# Nanobody variants against Hha

The target is the hemolysin expression-modulating protein Hha from Escherichia coli O157:H7.

Target sequence: MSEKPLTKTDYLMRLRRCQTIDTLERVIEKNKYELSDNELAVFYSAADHRLAELTMNKLYDKIPSSVWKFIR

Starting nanobody (VHH), numbered sequentially along the chain: EVQLVESGGGLVQPGGSLTLSCAASGFSIKGASFAWYRQAPGKKRELVAGVLIYGTTHYMDSVKGRFTISRDNAKNSVYLQMNSLRAEDTAVYYCAALELLSDSGGVDYWGQGTLVTVSS

All structures and binding outcomes described here are predicted by computation, and none has been measured.

## Design 1: G106F

In the starting binder, G106 lies in CDR3 and only grazes Hha F70. With the swap G106F, predicted affinity rises, and this design becomes the current lead.

The new ring rests against T55, on an Hha helix, while binder L101 loses its contact with Hha I21. Glycine has no side chain to bury, so the likely benefit is that phenylalanine covers additional target surface, enough to outweigh the loss elsewhere in the loop.

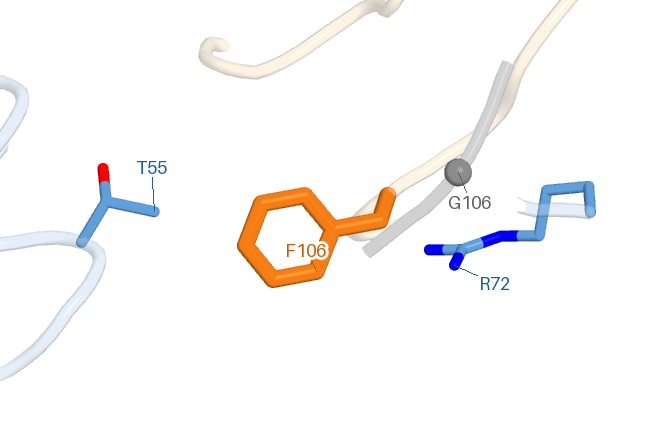
G106F near Hha T55 and R72, with the old binder laid onto the new pose and the old residue in gray, the new one in orange and target residues in blue. In every panel, a dashed line is a polar contact in that particular model; the text counts only contacts that most of the models share.

## Design 2: Y54V, H58Y and A97Y

Y54V shortens a CDR2 tyrosine that lies against Hha I28, Y44, A47 and D48 and hydrogen-bonds to D48 through its backbone. H58Y, also in CDR2, replaces a contact with Hha W68, and A97Y enlarges a CDR3 residue at the edge of Hha F70. The design scores far below the current lead and is set aside.

No reliable binding arrangement emerges, so new contacts cannot be assigned. Valine probably cannot span the helical surface that tyrosine covers, but either added ring could also contribute to the loss.

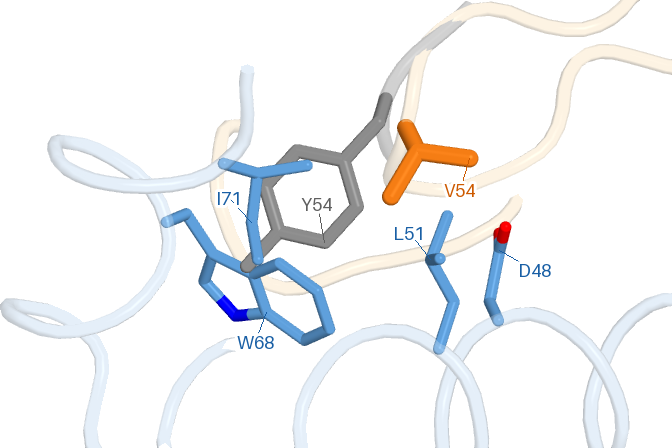
Y54V with Hha D48, L51, W68 and I71, the old binder overlaid on the new pose.

## Design 3: Y54D, H58D and L98D

Aspartate replaces binder Y54, which covers the Hha patch around I28, Y44 and D48, binder H58, which meets Hha W68, and CDR3 residue L98, which leans on Hha F70. The combination is predicted to be severely damaging, and the current lead stands.

The binder's placement becomes uncertain. A plausible reason is that short, charged side chains give up nonpolar packing and are costly to remove from water, and at position 54 the charge would also approach the acidic Hha D48. The share of each swap is unknown.

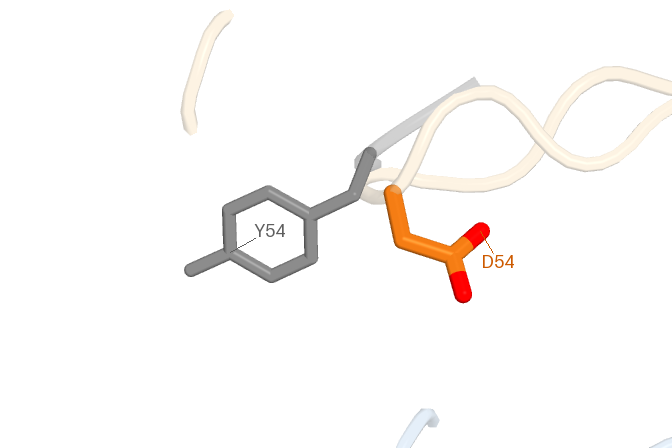
Y54D with the old binder overlaid on the new pose, where no Hha residue is near enough to be drawn.

## Design 4: S102G and D108S

Both swaps fall in CDR3, where S102 has no consistent target contact and D108 only brushes Hha I71 and R72. Predicted affinity rises sharply, and both join G106F in the current lead.

The new residues make little contact themselves: G102 skims Hha I21 and D22, and S108 skims Hha F70 and I71. However, binder D103 now packs against Hha T20 and hydrogen-bonds to the backbone of I21, despite lying near the like charge of Hha D22. Glycine may let the loop bend into this position, although the effect of removing the charge at 108 cannot be separated from it.

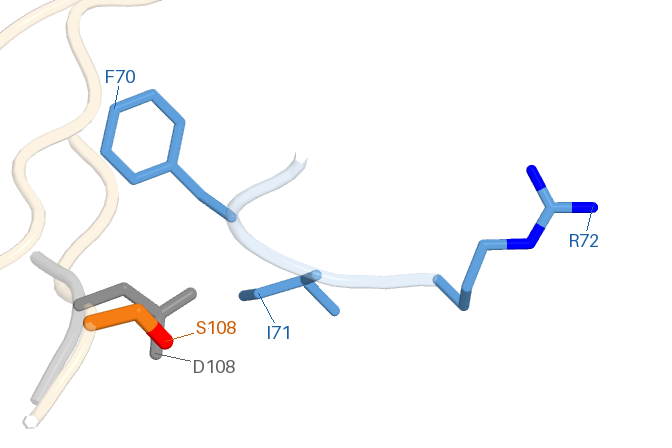
D108S beside Hha F70, I71 and R72.

## Design 5: F34V and H58Y

F34V shrinks a CDR1 residue in marginal contact with Hha W68 and F70, and H58Y enlarges the CDR2 ring that sits against W68. Together they score far below the current lead, and neither is kept.

The complex is too uncertain to interpret in detail. Altered support for CDR1 or a poorer fit beside Hha W68 could be involved, but this pair does not show that either swap is harmful alone.

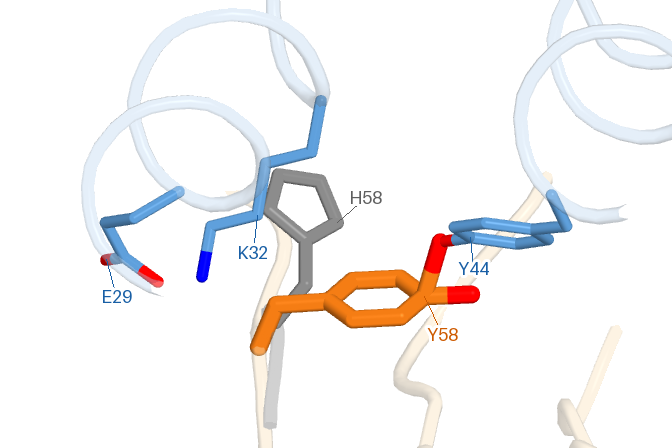
H58Y with Hha E29, K32 and Y44, the old binder superimposed on the new pose.

## Design 6: L52Y and S108T

L52Y changes a CDR2 leucine that touches Hha D48 and W68, while S108T adds a methyl group to a serine on the fringe of Hha F70 and I71. The pair is predicted to be tolerated, scoring about level with the current lead, which is retained.

Y52 keeps the leucine's partners, reaches Hha I63 and V67, and hydrogen-bonds to the backbone of Hha P64. T108 meets Hha I71, binder S33 and A35 meet Hha W68, and binder Y54 reaches Hha L51. In exchange, binder H58, L100 and D103 lose their respective contacts with Hha W68, L51 and T20. The gains and losses may roughly cancel.

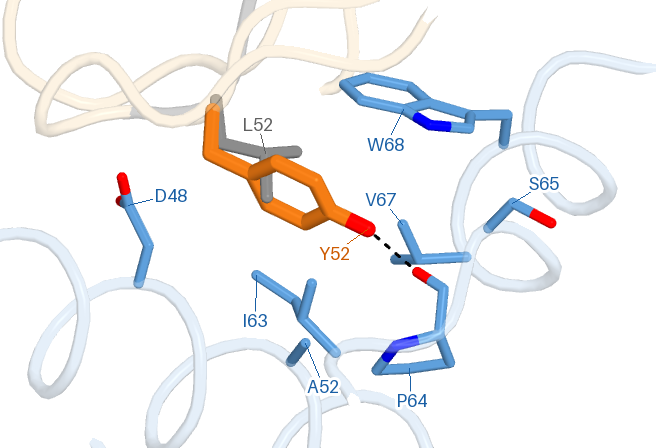
L52Y among Hha residues including D48, I63, P64, V67 and W68.

## Design 7: S33T and L98D

S33T modifies a CDR1 serine that lightly touches Hha F70, and L98D replaces the CDR3 leucine packed against the same ring. Predicted affinity falls steeply, leaving the current lead unchanged.

The prediction gives no dependable pose. L98D is the more suspect swap on chemical grounds, since a carboxylate is a poor substitute for leucine against an aromatic ring. It also appears in design 3, but neither design isolates it.

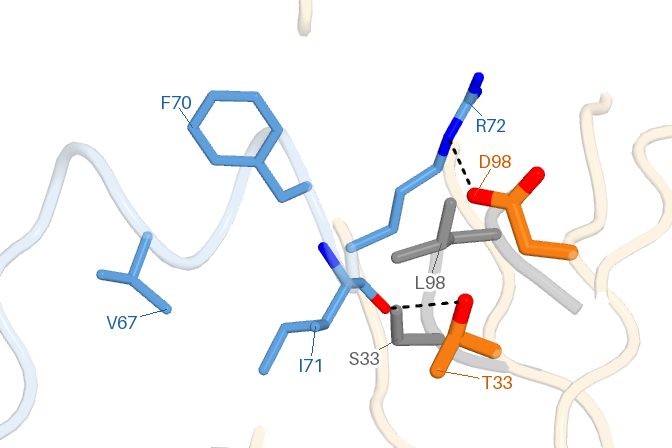
S33T and L98D with Hha V67, F70, I71 and R72.

## Design 8: T56N and D103Y

T56N alters a CDR2 threonine that packs against Hha D48 and hydrogen-bonds to it through both backbone and side chain. D103Y replaces the CDR3 aspartate that touches Hha T20 and I21 and bonds to the backbone of I21 and D22, close to the D22 charge. This design scores far below the current lead and is dropped.

No trustworthy pose remains. Both original residues make hydrogen bonds that depend on precise geometry, which either replacement could disrupt. Any relief of repulsion from Hha D22 is apparently too small to compensate.

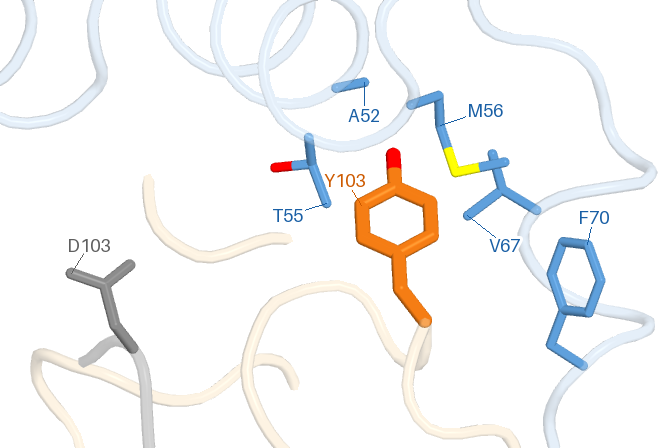
D103Y with Hha A52, T55, M56, V67 and F70, the old binder laid onto the new pose.

## Design 9: S33T, F34M and S108G

These swaps affect binder residues with only glancing contacts: S33 with Hha F70, F34 with W68 and F70, and S108 with F70 and I71. The set is predicted to be strongly damaging relative to the current lead and is not carried forward.

T33 lies against Hha W68 and I71, but M34 and G108 have no lasting target contact. Binder A35 and L98 gain Hha I71, and the hydrogen bond from framework Y37 moves from the backbone of Hha W68 to that of I71. Binder L100 also loses Hha L51, and D103 loses Hha T20. The target's C-terminal segment seems to be seated less favorably, though no single swap can be blamed.

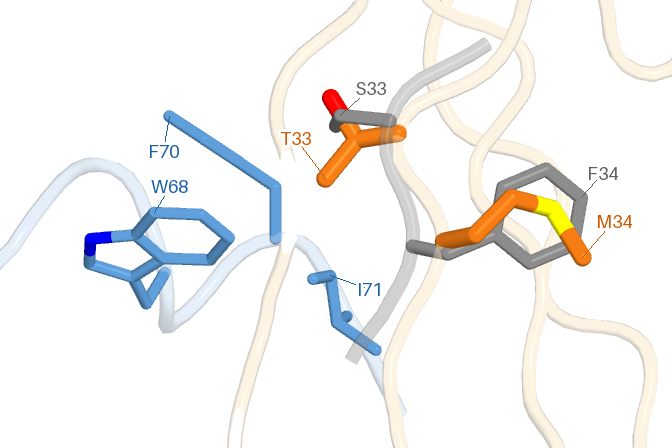
S33T and F34M beside Hha W68, F70 and I71.

## Design 10: H58Y

Here H58Y is made alone, replacing the CDR2 histidine that rests on Hha W68. Predicted affinity falls, so the current lead keeps histidine.

Y58 touches Hha S65 as well as W68. Binder S33 and A35 also gain W68 and binder A96 gains Hha I71, while D103 parts from Hha T20. These mostly added contacts do not readily explain the decline. The result does suggest that H58Y contributes to the larger losses in designs 2 and 5.

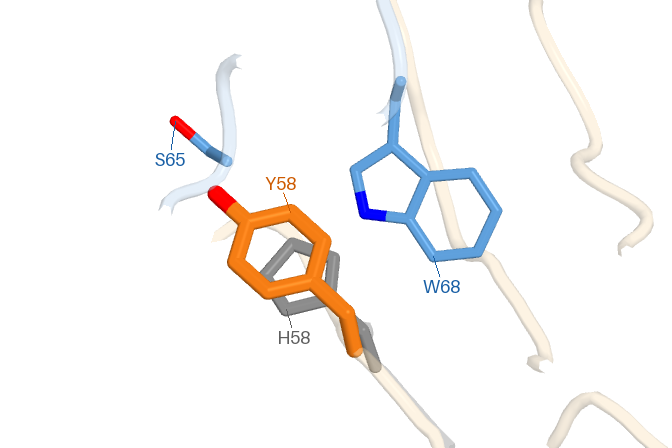
H58Y next to Hha S65 and W68.

## Design 11: S33V

S33V puts a branched, nonpolar side chain in place of the CDR1 serine at the edge of Hha F70. The design scores below the current lead and is not adopted.

V33 packs against Hha W68 and F70, and binder S108 and W110 gain hydrogen bonds to the backbone of Hha I71. However, binder D103 leaves the vicinity of Hha D22 and loses its T20 contact and I21 hydrogen bond, while framework R45 approaches the similarly charged Hha R72. Closer local packing may therefore come at the expense of the fit elsewhere.

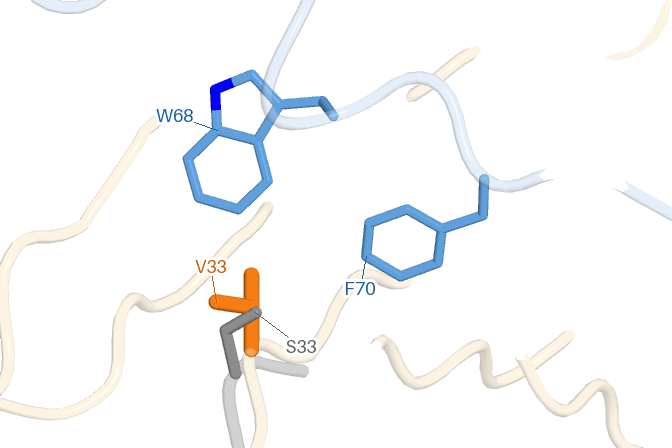
S33V next to Hha W68 and F70.

## Design 12: S33V and L100K

S33V, near Hha F70, is now paired with L100K, which replaces a CDR3 leucine in contact with Hha L51. The pair is predicted to be damaging, and the current lead stays.

The binder shifts on the target. V33 touches Hha F70, whereas K100 finds no stable partner. Binder L101 meets Hha A52 and V67, and D103 abandons Hha T20 and I21 for M56. Lysine's charge probably suits the nonpolar Hha L51 poorly, but S33V already lowers predicted affinity by itself, so the cost of L100K is uncertain.

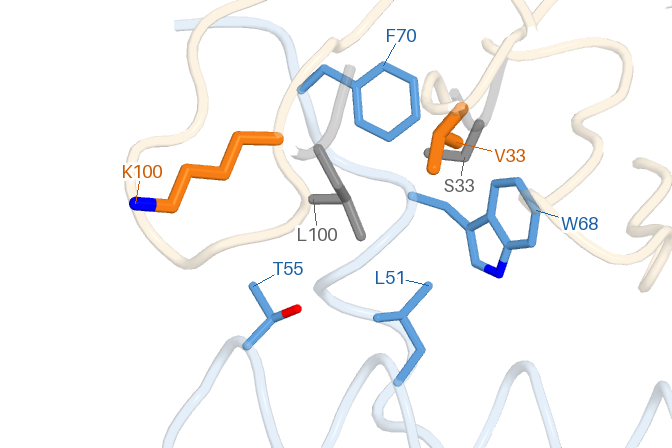
S33V and L100K with Hha L51, T55, W68 and F70.

## Design 13: S33T, F34V and L100I

In CDR1, S33T and F34V change residues that brush Hha F70 and, in the case of F34, W68. In CDR3, L100I reshapes the side chain that lies on Hha L51. The design scores above the current lead and replaces it, carrying all three swaps forward.

I100 bridges Hha I21 and L51. T33 and binder A35 settle against Hha W68, which V34 only grazes, and framework W110 gains a hydrogen bond to the backbone of Hha R72. Isoleucine's branching may fit the nonpolar patch better, but the credit belongs to the combination. S33T and F34V both occur in much poorer designs, so their effects may depend on the accompanying swaps.

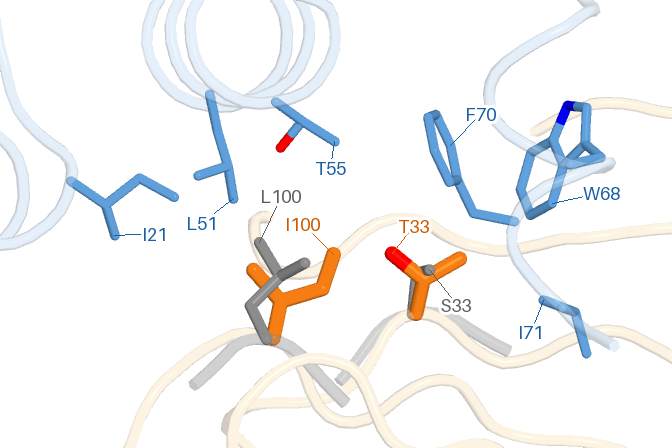
L100I and S33T with Hha I21, L51, T55, W68, F70 and I71.

## Design 14: I53M, L101E and S108T

I53M changes a CDR2 residue that touches Hha L51 and bonds to D48 through its backbone. L101E adds a charge at a CDR3 position with no persistent target contact. S108T alters a serine that now lies against Hha R72 and bonds to the backbone of F70 and R72. Predicted affinity falls far below that of the current lead, and the swaps are discarded.

Without a well-defined pose, the cause is unresolved. Flexible methionine might loosen CDR2, glutamate might be repelled by acidic target residues, or threonine, though tolerated in design 6, might disturb the hydrogen bonds now made at 108.

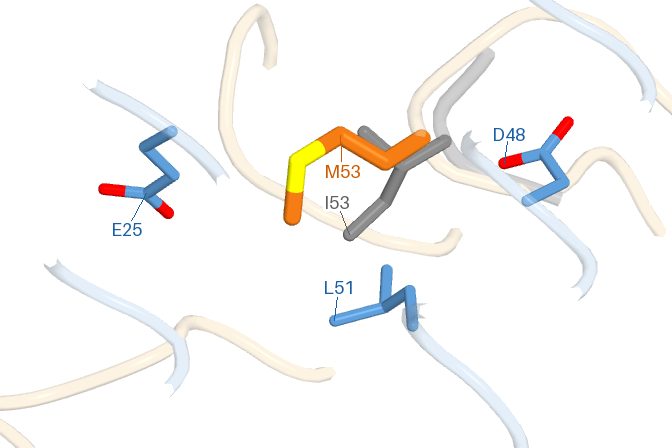
I53M near Hha E25, D48 and L51.

## Final design and target preferences

Design 13 is the best overall. It carries S33T, F34V, L100I, S102G, G106F and D108S, scores far above the starting nanobody, and has a confidently predicted interface.

Final sequence: EVQLVESGGGLVQPGGSLTLSCAASGFSIKGATVAWYRQAPGKKRELVAGVLIYGTTHYMDSVKGRFTISRDNAKNSVYLQMNSLRAEDTAVYYCAALEILGDSGFVSYWGQGTLVTVSS

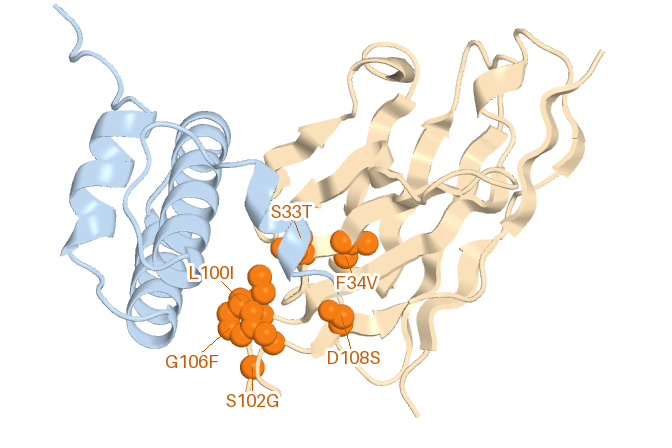
The final complex, with Hha in pale blue, the binder in pale orange and side chains that differ from the start as orange spheres.

The predictions favor a binder whose CDR2 surrounds Hha D48 with hydrogen bonds from the backbone of residues 53 to 56 and the T56 hydroxyl, with aromatic Y54 covering the adjacent helical surface. Hha W68 is enclosed by binder T33, A35, L47, L52 and H58, and its backbone bonds to Y37. In CDR3, the favored side chains are nonpolar at 98 (against Hha F70 and I71) and 100 (against I21 and L51), and aromatic at 106 (against T55). Glycine at 102 and serine at 108 are favored as a pair, with S108 and W110 holding the target's C-terminal backbone.

The predictions disfavor H58Y and S33V individually, as well as combinations that put charge at binder positions 54, 98 or 100, shrink Y54, or replace T56 and D103 together. Added contacts around Hha W68 do not by themselves raise predicted affinity, so each swap is best judged by its effect on the whole interface.